Side-chain replacements in a minibinder against phosphoglycolate phosphatase

The surface covered by the binder was a stretch of helices and neighboring loops on phosphoglycolate phosphatase from Pseudomonadota, with nonpolar side chains exposed among charged ones. The binder, 91 residues long, laid its second and third helices and its C-terminal loop across it. All structures and binding effects here were computed, and none was measured.

Target sequence: MSRRPGAVFFDLDGTLLDTAPDMVGALDQLRAEHGIPALDYEFARDHVSHGALGLLKIGFPDFDDERRDSLRERYLQLYADRLSTETTAFPGMEQVLDTLDEQRVPWGVVTNKPGWLTEPLLTALGLATRCACIVSGDTLEKRKPHPAPLLHAAALTKTDPATAVYVGDAKRDIEAGNAAGMTTVAALYGYVAAADAPAAWGADHTVEQPQELIGLFELARPNETTR

Starting binder sequence: EDFDDWDDDELFDFLERRIRQYAGTRLGRIFQFQLQIFRQEDERLRRDGDDDRRRRRRFHQVLIRYVRYFLEKLRRLDEGGDLDDFFDFFD

The two are predicted to dock like this:
Amino acid sequence: MSRRPGAVFFDLDGTLLDTAPDMVGALDQLRAEHGIPALDYEFARDHVSHGALGLLKIGFPDFDDERRDSLRERYLQLYADRLSTETTAFPGMEQVLDTLDEQRVPWGVVTNKPGWLTEPLLTALGLATRCACIVSGDTLEKRKPHPAPLLHAAALTKTDPATAVYVGDAKRDIEAGNAAGMTTVAALYGYVAAADAPAAWGADHTVEQPQELIGLFELARPNETTR
Amino acid sequence: EDFDDWDDDELFDFLERRIRQYAGTRLGRIFQFQLQIFRQEDERLRRDGDDDRRRRRRFHQVLIRYVRYFLEKLRRLDEGGDLDDFFDFFD
Repeated sequence: MSRRPGAVFFDLDGTLLDTAPDMVGALDQLRAEHGIPALDYEFARDHVSHGALGLLKIGFPDFDDERRDSLRERYLQLYADRLSTETTAFPGMEQVLDTLDEQRVPWGVVTNKPGWLTEPLLTALGLATRCACIVSGDTLEKRKPHPAPLLHAAALTKTDPATAVYVGDAKRDIEAGNAAGMTTVAALYGYVAAADAPAAWGADHTVEQPQELIGLFELARPNETTR
Repeated sequence: EDFDDWDDDELFDFLERRIRQYAGTRLGRIFQFQLQIFRQEDERLRRDGDDDRRRRRRFHQVLIRYVRYFLEKLRRLDEGGDLDDFFDFFD
């Protein structure tokens, strides 16, 4: 498939941005408040896509669900206090975004991360002014894997969903994109553990690094003055 | 109101006044922290001098979007919603 897309939408954590250093760092700070040593980073990294509750499950496995839930506010405060300290776009992603901008292909973010974290994070990294849309986890009543957030992003950018691409690092991303009628790309460079079995998600494509998106959708070719 | 006609200083003043109404609460602390991040970007854009005028105009749109997000959240709280949206994200 070598067609130029009408728009490209990205999941945030594990796809557009490498947020794990700050999210795991906040978990390790919370564990230190309870006298518990830091986690193995590579183990914790793969749980970032499960959010604060998922991280608390691996961070406090001996607590019951009620006790872990009571830690959520403190965890989020610790995370918010360091929100963009170590977080960057994945290697190669800046080239992808620059190419989309140069080719005038609108791109945006569709994430289950709530707006109160998403908007400031993108602003701190200088990306919020470049997004054609931002759809956060609390923008609508429905979240991924439901297609509504992606259909909303397509509407905001005046894009036919059939011409759009959705890139994500979790099964719910591929399910949401397929259900929205978009082309789906699994970001294997993201927070994907072996147990996730990404080959079974039903994505149209996979990429091992962000810059592969450029070749996949003809983003480096001159606009239609040539055949 | 019609925030499209407001400049960035007016948008920041509005946010600061509304967030102050929640001073001493969890919600107030969350919004104040976010506001600082937007303040830092505003300061960076002012310091650049020979400005990225396109980026300044786009930042203005970011602020308008955030004001609308903020007001929608306050409206939902007034209608009996809760704060769980802020503390339960990702599956």

Each trial was compared with the reference, the best design up to that point, which at first was the starting binder. Replacements always refer to binder residues.

The first trial combined Arg58Ser and Phe59Thr in the third helix, and predicted binding was weaker. Position 58 still lay against target Thr129, while position 59 lost a glancing contact with target Thr123. The binder's tail also lost contacts with target Trp116 and Arg72. Neither replacement could be blamed alone.

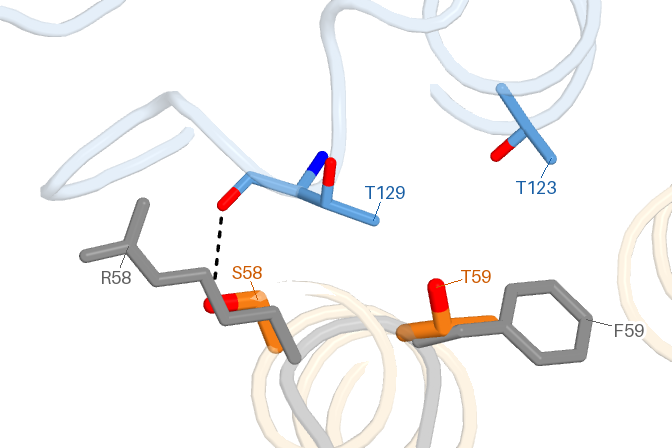
Arg58Ser and Phe59Thr near target Thr123 and Thr129, with old side chains in gray, new ones in orange and target residues in blue. Only one of the repeated predictions is pictured each time, with dashes for its possible hydrogen bonds; the discussion ignores those that don't recur across predictions.

Arg65Lys in the third helix, with Asp88Lys in the tail, weakened predicted binding. Lys65 kept the salt bridge to target Glu119 and traded packing against target Ile134 for a hydrogen bond to its backbone. Lys88 lost the aspartate's salt bridge to target Arg72 and its backbone hydrogen bond to target Arg143. A positive charge near those arginines may have been unfavorable, but its effect was not isolated.

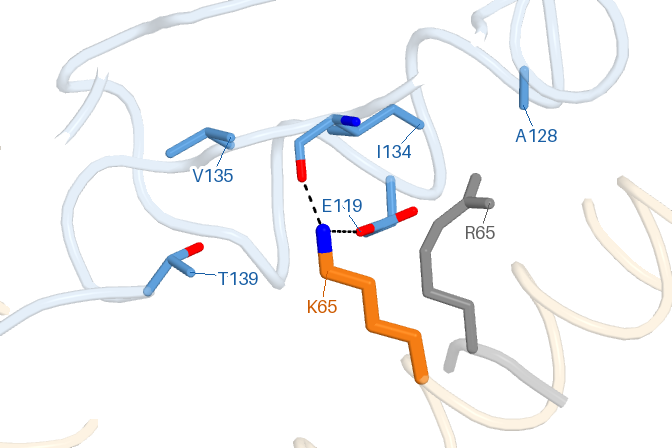
Arg65Lys with target Glu119, Ile134 and nearby residues.

With Asp91Asn, at the C-terminus, predicted binding was essentially unchanged. Both side chains only brushed target Asn112 and Arg172, so the charge apparently mattered little in this design. The reference was kept.

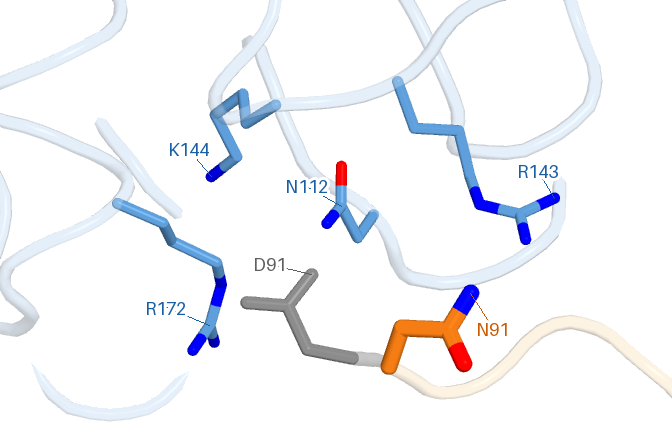
Asp91Asn beside target Asn112, Arg143, Lys144 and Arg172.

Next came Arg29Gln in the second helix and Phe89Glu in the tail, which gave weaker predicted binding. Position 29 had no persistent target contact either way. Phe89 had rested against target Pro114, whereas the glutamate merely grazed target Arg72 and Arg143. Lost nonpolar packing seemed the likelier cause.

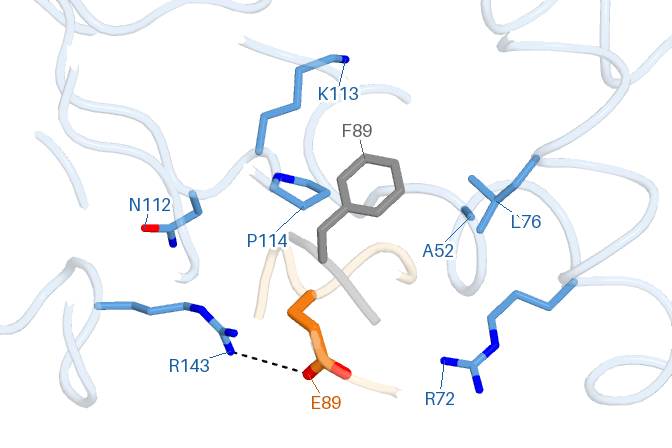
Phe89Glu among target Arg72, Pro114, Arg143 and their neighbors.

Predicted binding also fell with Phe38Leu in the second helix. The ring had spanned target Glu119, Pro120 and Thr123, and leucine only just reached Thr123. Being hydrophobic was apparently not enough here, and the broad aromatic face probably mattered.

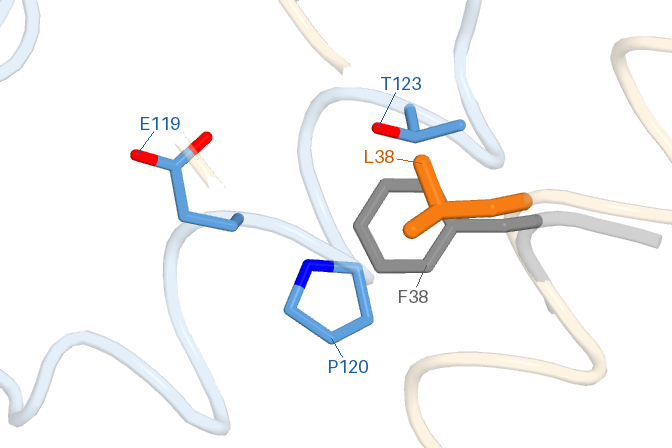
Phe38Leu opposite target Glu119, Pro120 and Thr123.

Asp88Ala strengthened predicted binding and became the reference. Alanine gave up the salt bridge to target Arg72 and the backbone hydrogen bond to target Arg143, and made only light contacts. Elsewhere, binder Phe89 shifted from target Pro114 to Leu53, while binder Ile37 and Phe59 settled against target Thr123 and Thr129, respectively. An exposed salt bridge often barely repays the cost of shedding water, and a small neutral residue may have let the tail sit better.

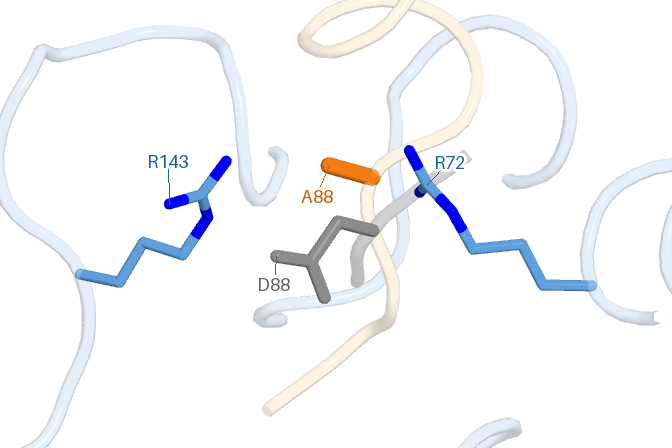
Asp88Ala next to target Arg72 and Arg143.

Arg65Tyr made predicted binding far weaker. Tyrosine lay against target Glu119 but could not replace the arginine's salt bridge, and the second helix lost packing against target Gln77 and Glu119. This suggested that position 65 needed a positive charge, although the earlier lysine variant had not shown that charge alone would suffice.

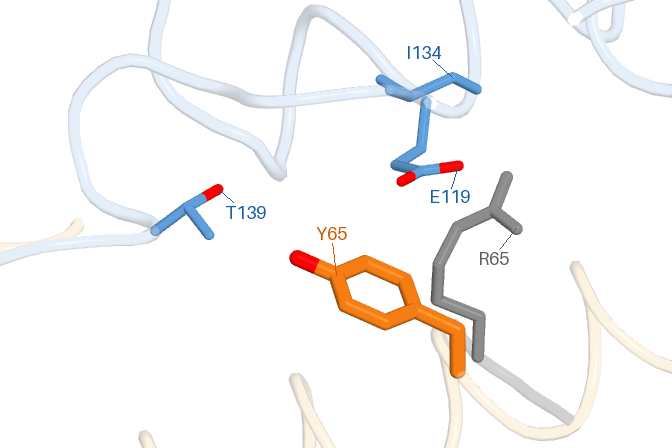
Arg65Tyr with target Glu119, Ile134 and Thr139.

Pairing Gln34Met in the second helix with Phe87Arg in the tail left predicted binding about level, and neither was retained. Met34 preserved packing against target Trp116 and Pro120 but lost the hydrogen bond to the Trp116 backbone. Arg87 gave up the ring's contacts with target Glu73, Leu76 and Trp116, along with a backbone hydrogen bond to target Arg72. The binder also shifted position, and the contacts did not explain why these losses cost so little.

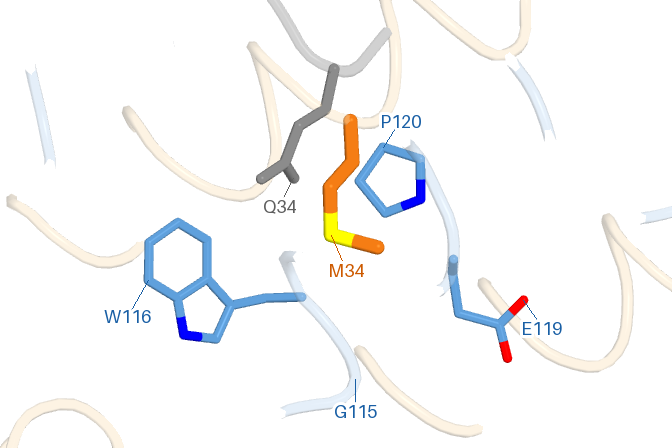
Gln34Met beside target Gly115, Trp116, Glu119 and Pro120.

Much weaker predicted binding followed Ile37Tyr in the second helix together with Phe90Ser in the tail. Tyr37 still met target Pro120 and Ala124, exchanging Thr123 for target Leu83. Phe90 had nestled among target Met23, Gly51, Asn112, Lys113, Pro114 and Leu117, whereas serine made only glancing contacts. Vacating that site plausibly caused much of the loss, though the tyrosine may have contributed.

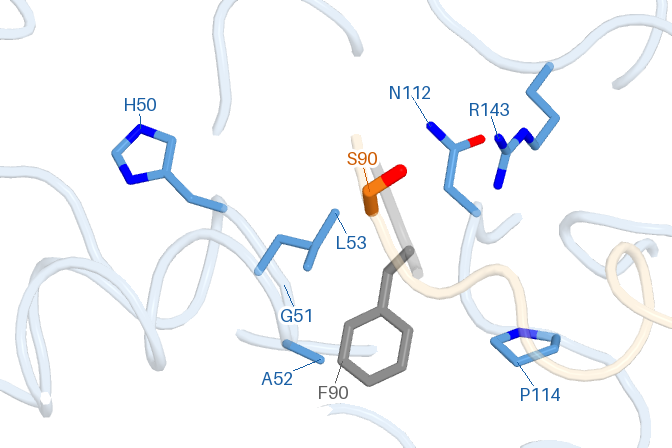
Phe90Ser near target His50, Gly51, Leu53, Asn112 and Pro114.

For Phe89Ala, predicted binding was weaker. In this reference the ring lay against target Ala52, Leu53, Leu56 and Arg72, and a methyl group scarcely reached that surface. Like the earlier glutamate variant, this pointed to a need for nonpolar bulk at position 89.

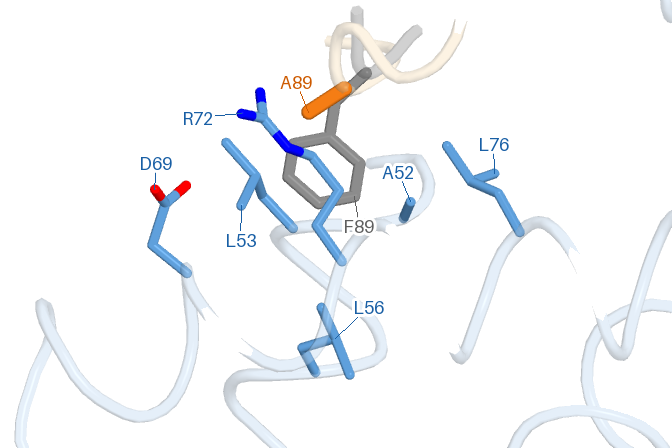
Phe89Ala facing target Ala52, Leu53, Leu56 and Arg72.

Arg29Gln combined with Gln34Phe gave stronger predicted binding, and both joined Asp88Ala in the reference. Arg29 had only skimmed target Gln77, and Gln29 made no lasting contact. Phe34 lost the glutamine's hydrogen bond to the target Trp116 backbone, but extended its packing beyond Trp116 and Pro120 to target Ala80, Leu83 and Leu117. In the third helix, Arg55 and Arg58 gained hydrogen bonds to target Thr129 and Cys131, respectively, while Tyr69 lost its hydrogen bonds to the target. Fuller coverage of a nonpolar patch was a plausible explanation, but Phe34 was never tested alone.

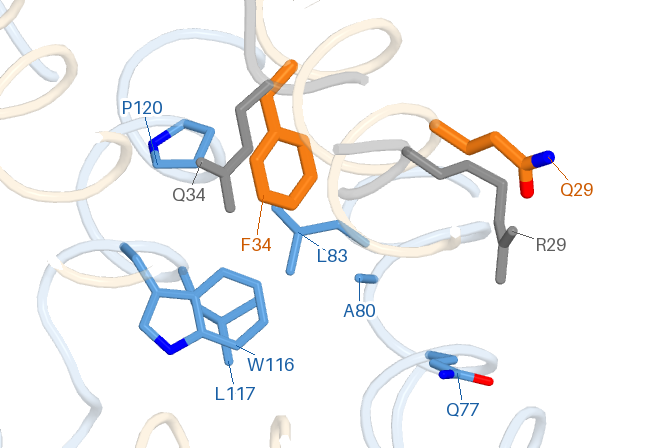
Gln34Phe and Arg29Gln with target Gln77, Ala80, Leu83, Trp116, Leu117 and Pro120.

Tyr66Gln, in the third helix, sharply weakened predicted binding, and the variant could not be placed reliably on the target. Tyr66 had no consistent target contact in the reference, so the contacts offered no explanation. The ring may have supported the binder's own fold.

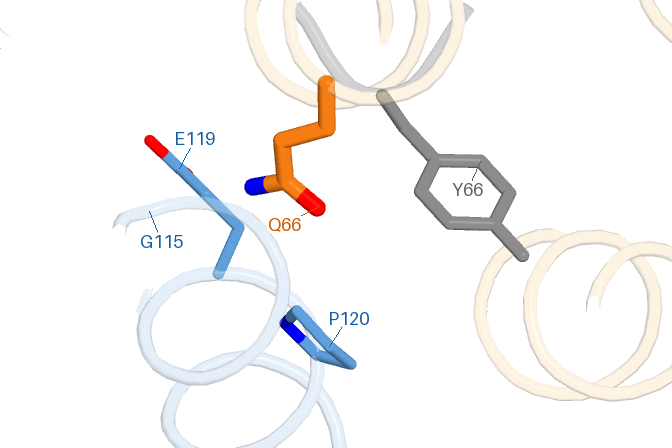
Tyr66Gln, overlaid on the earlier design's pose, near target Gly115, Glu119 and Pro120.

With Phe38Glu and Phe59Leu, predicted binding was far weaker and the binding arrangement uncertain. Phe38 had covered target Glu119, Pro120 and Thr123, and Phe59 had leaned on target Thr129. Losing the ring at 38 had already proved costly, and a carboxylate near Glu119 could have added repulsion, although the share due to Leu59 was unknown.

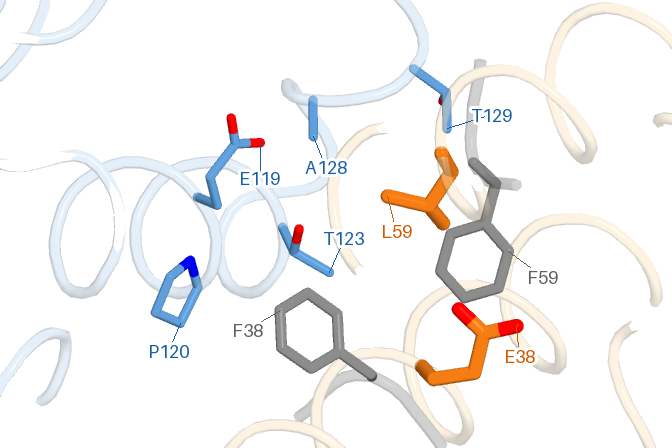
Phe38Glu and Phe59Leu, overlaid on the earlier design's pose, with target Glu119, Pro120, Thr123 and Thr129.

Tyr69Arg, in the third helix, produced a large drop in predicted binding, with no dependable model of the complex. The tyrosine had lain across target Gly115, Trp116 and Glu119. A flexible, charged side chain presumably could not stand in for that flat surface, even with acidic target residues nearby.

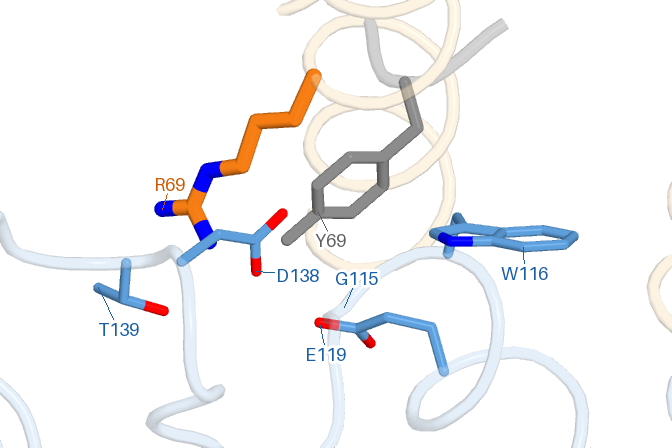
Tyr69Arg, overlaid on the earlier design's pose, beside target Gly115, Trp116, Glu119 and Asp138.

Leu45His, in the second helix, left predicted binding much weaker and the binder's position unresolved. Leu45 had made only marginal contact with target Thr129, too little to explain the result. A more polar side chain may have disturbed packing between the binder's helices.

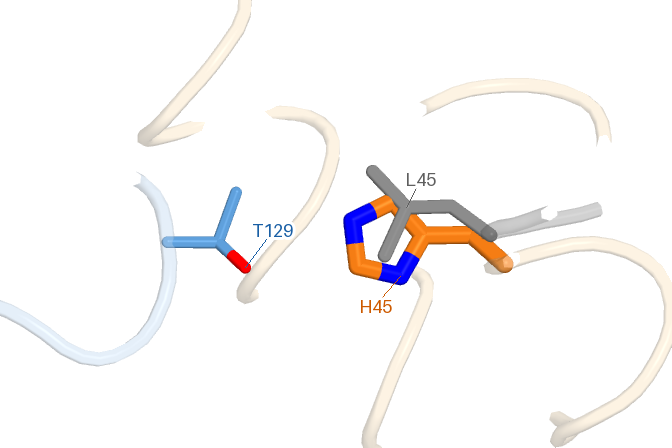
Leu45His, overlaid on the earlier design's pose, near target Thr129.

The best design overall carried Arg29Gln, Gln34Phe and Asp88Ala. Its predicted binding was far stronger than that of the starting binder, and its interface was modelled with confidence.

Final binder sequence: EDFDDWDDDELFDFLERRIRQYAGTRLGQIFQFFLQIFRQEDERLRRDGDDDRRRRRRFHQVLIRYVRYFLEKLRRLDEGGDLDDFFAFFD

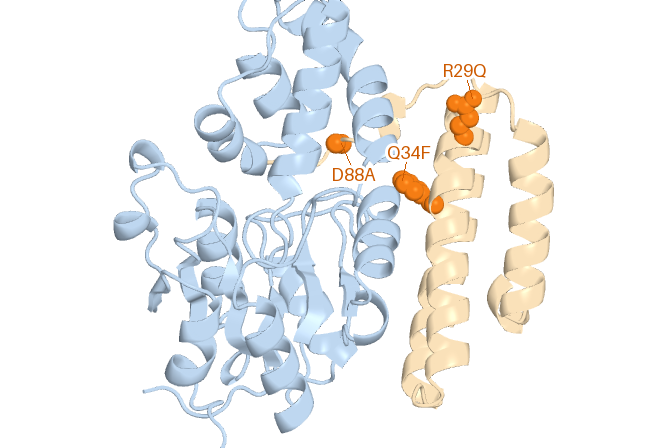
The final complex, with the target in pale blue, the binder in pale orange and side chains that differ from the start as orange spheres.

The predictions favored aromatic coverage of the target surface around Trp116 and Pro120, supplied by binder Phe34, Phe38 and Tyr69 alongside Ile37, with binder Arg65 paired to target Glu119. In the tail they favored a small neutral residue at 88, whose backbone hydrogen bond to target Arg143 was restored in the final model, followed by bulky nonpolar residues. There, binder Phe89 ended up against target Met23, Gly51, Lys113 and Pro114, and binder Phe90 against target Ala52 and Leu53. The predictions argued against shrinking or charging the interface rings at 38, 69, 89 and 90, though some of that evidence came from paired replacements, and against removing the charge at 65. They also disfavored more polar substitutes for binder Leu45 and Tyr66, despite how little those residues touched the target.